Client: The target is the beta-lactamase repressor from Staphylococcus, with this sequence: MTEKAPDISNAEWEIINVLWTQSPLSANHIIEQVQQSKAWNEKTIRTLITRLYKKGLLSREKQDGVYQYTPTVEEDYMKYEKTKTLVNQLYGGDVKSLVLNFVEQKELNEQDLQELHDLLEDLDK

My starting binder is a nanobody: QVQLVESGGGLVQAGGSLRLSCAASGFTGKIYVTYWYRQAPGKEREWVAAIHWNEGDTEYADSVKGRFTISRDNAKNTVYLQMNSLKPEDTAVYYCYVISGREYWGQGTQVTVSA

Structure prediction before any mutation:
Amino acid sequence: MTEKAPDISNAEWEIINVLWTQSPLSANHIIEQVQQSKAWNEKTIRTLITRLYKKGLLSREKQDGVYQYTPTVEEDYMKYEKTKTLVNQLYGGDVKSLVLNFVEQKELNEQDLQELHDLLEDLDK
Amino acid sequence: QVQLVESGGGLVQAGGSLRLSCAASGFTGKIYVTYWYRQAPGKEREWVAAIHWNEGDTEYADSVKGRFTISRDNAKNTVYLQMNSLKPEDTAVYYCYVISGREYWGQGTQVTVSA
Repeated sequence: MTEKAPDISNAEWEIINVLWTQSPLSANHIIEQVQQSKAWNEKTIRTLITRLYKKGLLSREKQDGVYQYTPTVEEDYMKYEKTKTLVNQLYGGDVKSLVLNFVEQKELNEQDLQELHDLLEDLDK
Repeated sequence: QVQLVESGGGLVQAGGSLRLSCAASGFTGKIYVTYWYRQAPGKEREWVAAIHWNEGDTEYADSVKGRFTISRDNAKNTVYLQMNSLKPEDTAVYYCYVISGREYWGQGTQVTVSA
């Protein structure tokens, strides 16, 4: 296994996130869910669904004359790959620099820091 | 253990034909889509053809339409790429790419088309 995963646009990512939360869904149900948080028209969302299907990131099957869509990839896998790409591009592959940046920006509260400390102790075993 | 094994590559004269196979084994989940990609020396990997397992839908890059046909054998978990009317421009390493919960790439098979 030697090559990059297919690119997913930010807009396409919003679509597949809905389906990782609840699938299978029809296009109309995907539209309803996406429109709870995005001001996108139906045509835009249908275009994104079609692009994801053509990329092989959604499968579909007719039920009672209506296509039902399901993600073809696991959420945890895709999130890890996207994060790894981000770390490589922005931090030269140095994961600790990503974490340090969040610490420096005060994005981690006392509980977050304690949990990270505990995790690091477990890894040193 | 998941494996994708490409076969059927080789040397062929322009105008000739080859049939590539991508045999999948060790998958515990459903295979949703299989693609063929190719990469010529010094170039980026490019998409060639796709088959969606549920619907049987097929798609082709413009450069191969009418010459290449993708098909599958469900019983063998195998996808084929029939390549006809081959041109020197088709010379590349051909990779199969499968989506089943994750993205999987084969190791590739060399196709060389001589003038």

Where does it sit?

Consultant: On a patch that combines the target's helical residues Tyr53, Lys54, Lys55 and Tyr77, strand residues including Ser59, Arg60 and Tyr67, and loop residues including Pro6, Gly56, Thr72 and Glu74. The binder's CDR1 lies over Gly56, CDR2 faces Tyr53, Lys54 and Arg60, and CDR3 reaches Thr72, Glu74 and Tyr77. Numbering is sequential along each chain, not by an antibody scheme. All structures and outcomes here are computed, not measured.

Client: What does H52V do in CDR2?

Consultant: Predicted binding is reduced. The binder's His52 rests against the target's Tyr53, and with valine there is no reliable model of the complex. A short, branched side chain probably cannot replace the flat ring against tyrosine. The starting design remains the running best.

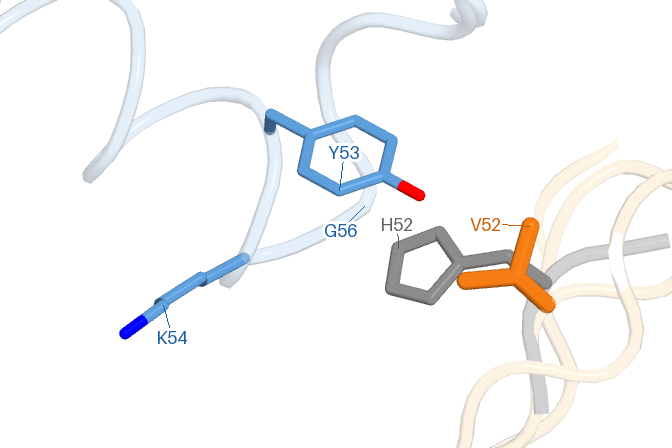
H52V is shown near the target's Tyr53, Lys54 and Gly56, with the old side chain gray, the new one orange and target residues blue. In every panel, a dashed line is a polar contact in that particular model; the text goes by what most predictions agree on, which may be fewer bonds.

Client: And S100P, in CDR3?

Consultant: The calculation disfavors it. The binder's Ser100 only grazes the target's Thr72, so there is little contact to lose, yet the mutant's placement becomes uncertain. Proline restricts the backbone and may distort the loop beside the binder's Gly101, which hydrogen-bonds to the target.

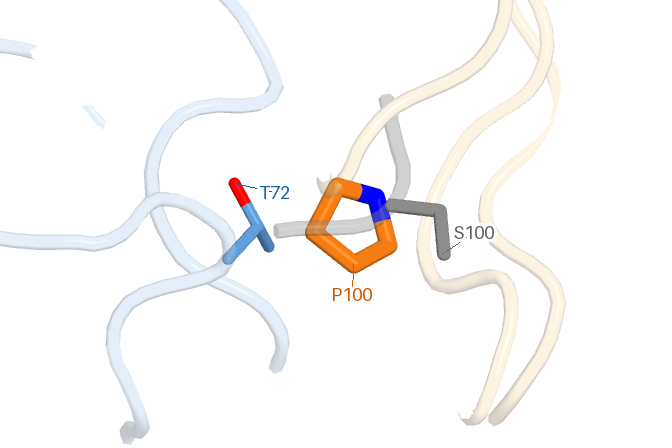
S100P is shown with the target's Thr72.

Client: How about V33N in CDR1?

Consultant: Predicted binding is essentially unchanged. The binder's Val33 sits against the target's Gly56, whereas asparagine only brushes Gly56, Leu58 and Ser59. Elsewhere, the binder's Glu55 and Glu103 gain hydrogen bonds to the backbone of the target's Lys62 and Ala5, respectively. These may offset the looser fit, but the mutation is not kept.

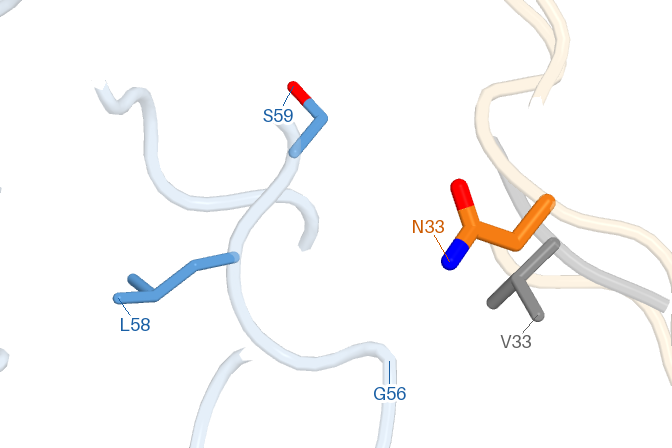
V33N is shown with the target's Gly56, Leu58 and Ser59.

Client: What happens with G101S?

Consultant: It is a predicted loss. The binder's Gly101 makes backbone-to-backbone hydrogen bonds with the target's Thr72 and Glu74, and the serine mutant cannot be placed with confidence. Such bonds need a close approach, which even a small side chain may obstruct.

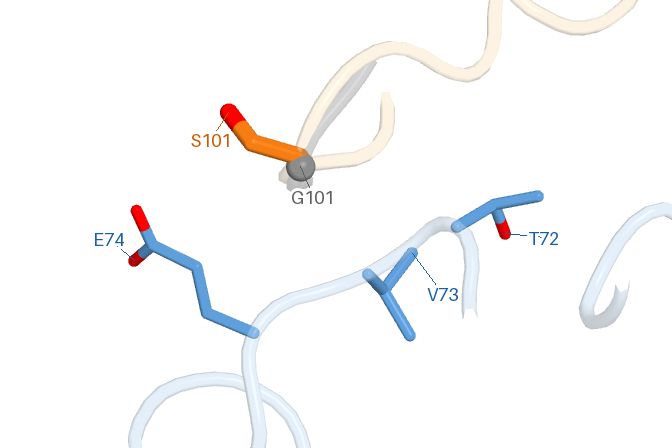
G101S is shown beside the target's Thr72, Val73 and Glu74.

Client: Then G101R, which puts a positive charge near the target's Glu74?

Consultant: That mutant is predicted to bind worse than the running best. Arginine could in principle pair with glutamate, but no dependable binding geometry emerges. Any attraction seems insufficient to make up for disturbing glycine's backbone contacts.

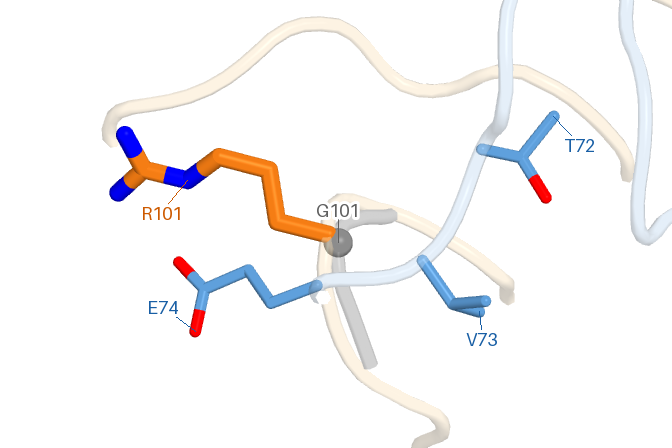
G101R is shown against the target's Thr72, Val73 and Glu74.

Client: Back in CDR2, what about E55Y?

Consultant: Predicted affinity decreases. The binder's Glu55 lies against the target's Tyr67, while the tyrosine mutant has no trustworthy modelled position. The mutation adds bulk and removes a negative charge near the target's Arg60, and either could be responsible.

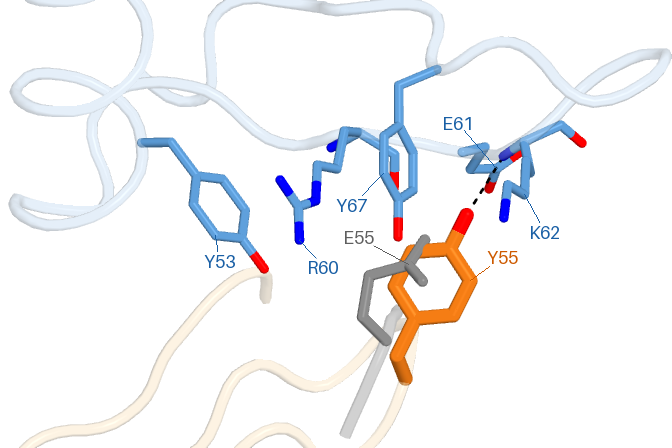
E55Y is shown among the target's Tyr53, Arg60, Glu61, Lys62 and Tyr67.

Client: How does G101E compare?

Consultant: It is disfavored by the calculation, and the complex is again uncertain. Glutamate might repel the target's Glu74, but neutral serine and positive arginine also lose. The likelier common cause is having a side chain where the binder's backbone meets Thr72 and Glu74.

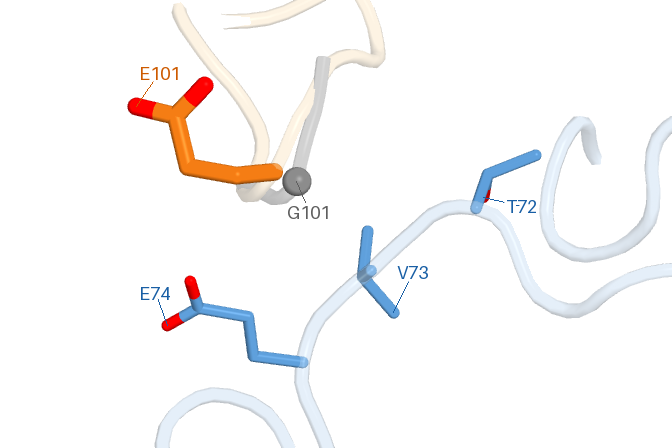
G101E is shown next to the target's Thr72, Val73 and Glu74.

Client: And R102G, one position along?

Consultant: Predicted binding is reduced. The binder's Arg102 forms a salt bridge with the target's Glu74 and leans on Tyr77. Glycine can do neither, and the mutant yields no convincing complex. The lost charge, the lost surface and a floppier loop could all contribute.

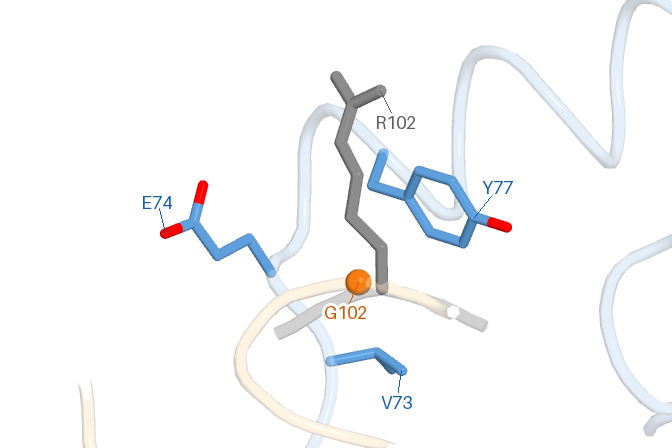
R102G is shown with the target's Val73, Glu74 and Tyr77.

Client: What does Y104H do?

Consultant: The calculation is indifferent to it. Neither tyrosine nor histidine at this CDR3 position keeps a lasting contact with the target. The binder's neighboring Glu103 loses its contact with the target's Tyr77, at no evident cost. The running best stays as it is.

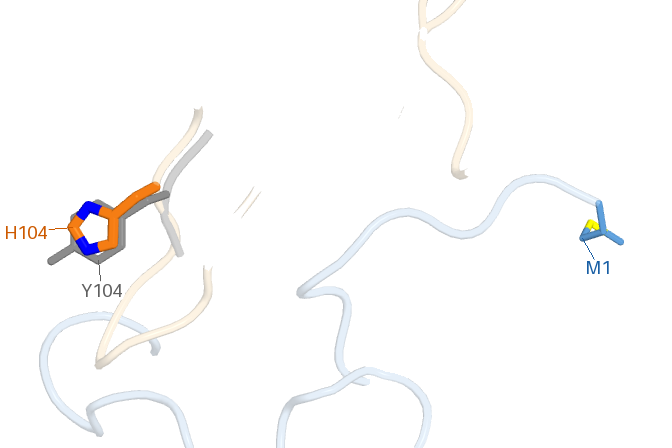
Y104H is shown with the target's Met1.

Client: What about an aromatic ring, with G101Y?

Consultant: Another predicted loss, with no reliable placement to inspect. Small, positive, negative and aromatic replacements all fare worse than the binder's Gly101. I infer that pairing with the backbone of the target's Thr72 and Glu74 needs glycine's small size, its unusual backbone freedom, or both.

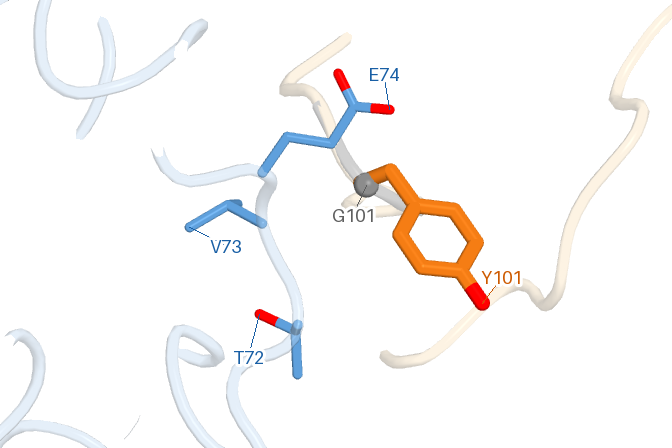
G101Y is shown alongside the target's Thr72, Val73 and Glu74.

Client: How does the double mutant E55D+E103T fare?

Consultant: It gives a large predicted gain and becomes the running best. In CDR2, Glu55 lay against the target's Tyr67, whereas the shorter Asp55 hydrogen-bonds to Tyr53 and forms a salt bridge with Arg60. In CDR3, Thr103 keeps glutamate's contacts with the target's Pro6 and Tyr77 and adds hydrogen bonding to Tyr77, including through its own backbone.

Both shorter side chains appear to bring polar groups to the right distance from their partners. A compact acid suiting position 55 would also fit the loss with tyrosine there. The mutations arrive together, though, so neither can take the credit alone.

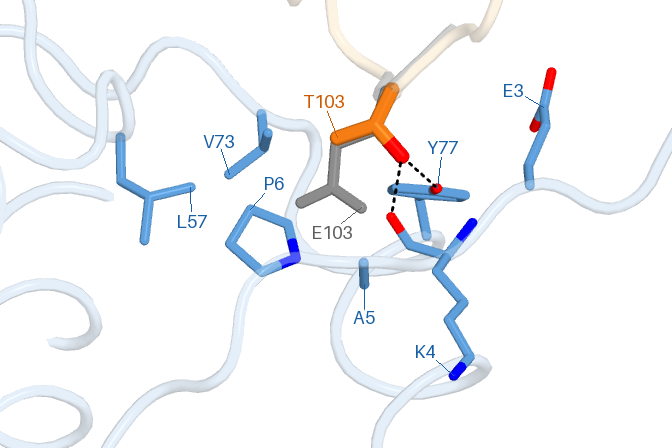
E103T is shown with nearby target residues, including Pro6, Val73 and Tyr77.

Client: On that background, what does N54G do?

Consultant: Predicted affinity increases, and this mutant is the new running best. The binder's Asn54 only skims the target's Ser59 and Arg60, and glycine skims those and Glu61. Such light contacts do not explain the gain. Glycine may let CDR2 turn more comfortably beside the binder's Asp55.

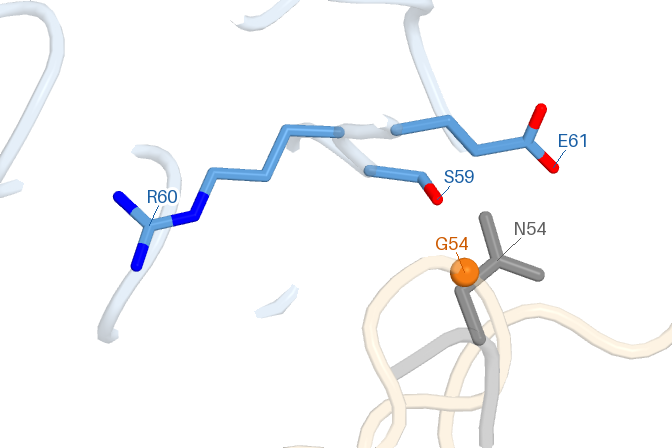
N54G is shown with the target's Ser59, Arg60 and Glu61.

Client: And D57Y in the same loop?

Consultant: Predicted binding stays about level. The binder's Asp57 originally bonded to the target's Tyr53 and Arg60, but in the running best it hardly reaches them, and Asp55 fills that role. Tyrosine at 57 rests against the target's Tyr53 and hydrogen-bonds to Lys54, while the binder's Asp55 also settles against Tyr53. However, the binder's Glu59 loses its salt bridge to Lys54. The changes seem to cancel, and Asp57 stays.

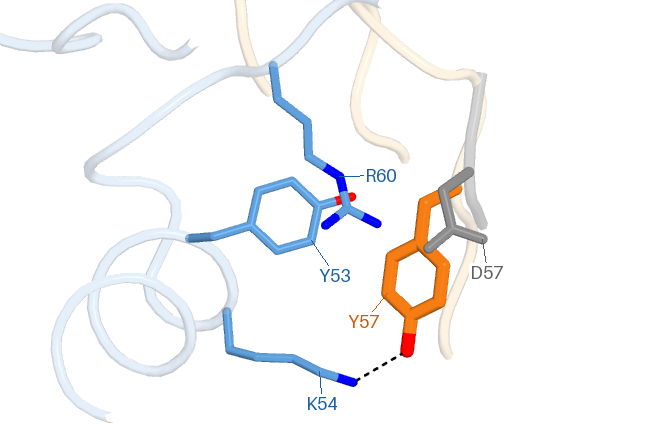
D57Y is shown with the target's Tyr53, Lys54 and Arg60.

Client: What if E59Q removes that glutamate's charge?

Consultant: There is neither a clear predicted gain nor a loss. The binder's Glu59 lies along the target's Lys54 and forms a salt bridge with it, while glutamine makes only glancing contact. The bridge apparently contributes little, perhaps because water competes for both charges. The mutation is not carried forward.

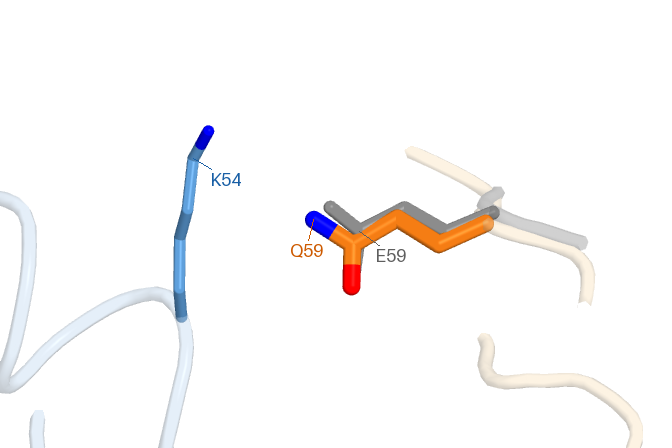
E59Q is shown with the target's Lys54.

Client: And a nonpolar side chain there, E59M?

Consultant: It is predicted to bind about as well as the running best. Methionine also gives up the salt bridge and scarcely meets the target's Lys54. Meanwhile the binder's His52 gains a hydrogen bond to the backbone of the target's Tyr53, and Asp57 gains one to that tyrosine too. Position 59 looks tolerant, and glutamate is retained.

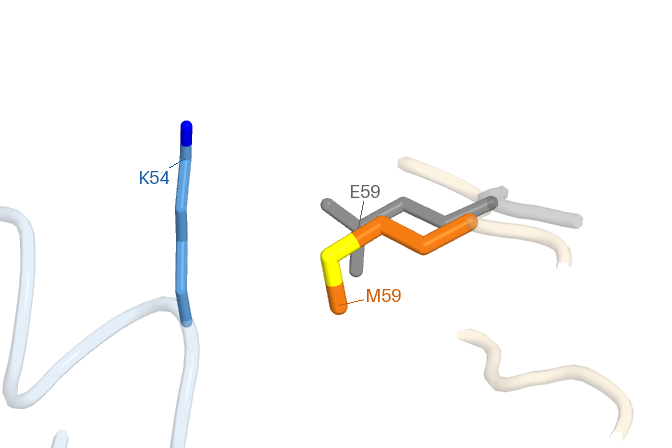
E59M is shown beside the target's Lys54.

Client: What does Y35F do in CDR1?

Consultant: Predicted binding is improved, making this the running best. The binder's Tyr35 hydrogen-bonds to the backbone of the target's Lys55 and Gly56. Phenylalanine lacks the hydroxyl and instead sets its ring against those residues. Those bonds may not have repaid the cost of taking the hydroxyl out of water, or the ring may fit more closely without it.

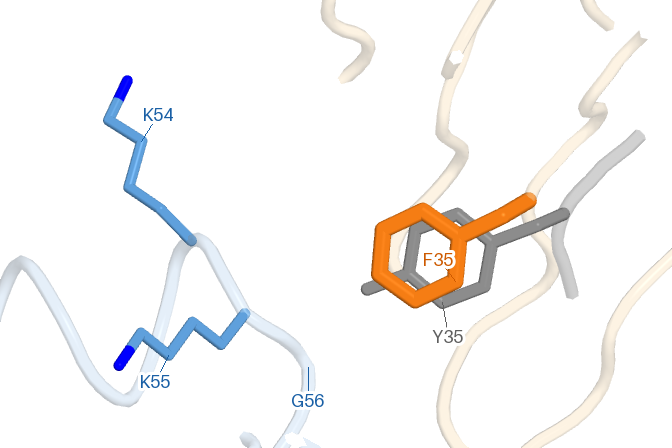
Y35F is shown with the target's Lys54, Lys55 and Gly56.

Client: Which design is best overall?

Consultant: The one carrying Y35F+N54G+E55D+E103T. It is predicted to bind far better than the start, with a confidently modelled interface. Its sequence is: QVQLVESGGGLVQAGGSLRLSCAASGFTGKIYVTFWYRQAPGKEREWVAAIHWGDGDTEYADSVKGRFTISRDNAKNTVYLQMNSLKPEDTAVYYCYVISGRTYWGQGTQVTVSA

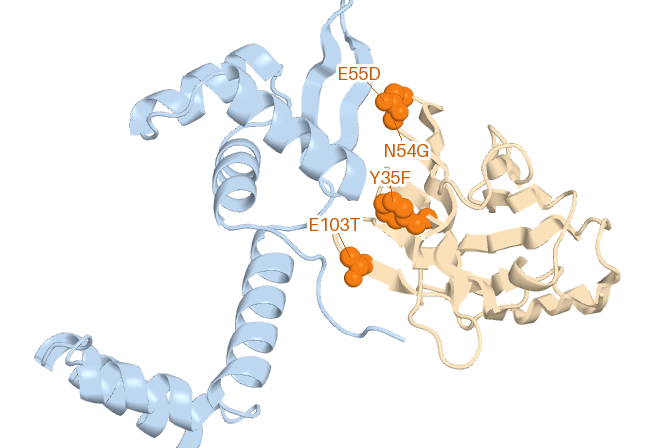
The whole final complex has the target in pale blue and the binder in pale orange, with side chains that differ from the start as orange spheres.

Client: So what does this target want from a binder?

Consultant: In CDR3, the predictions favor Gly101 for backbone pairing with the target's Thr72 and Glu74, and Arg102 against Tyr77. Arg102's salt bridge is absent from the final model, so its contact surface may matter more than its charge. In CDR2, they favor the His52 ring against the target's Tyr53, and glycine at 54. They also favor, as a pair, a short acid at 55 for the target's Tyr53 and Arg60 and a small hydroxyl-bearing residue at 103 for Pro6 and Tyr77. In CDR1, they prefer a nonpolar ring at 35 over the target's Lys55 and Gly56.

The binder's positions 33, 57, 59 and 104 tolerate the replacements tried, with no clear predicted benefit. The predictions argue against a side chain at 101, proline at 100, valine at 52, tyrosine at 55 and glycine at 102. Overall, they favor close fit and well-placed polar groups over simply adding hydrogen bonds or charges.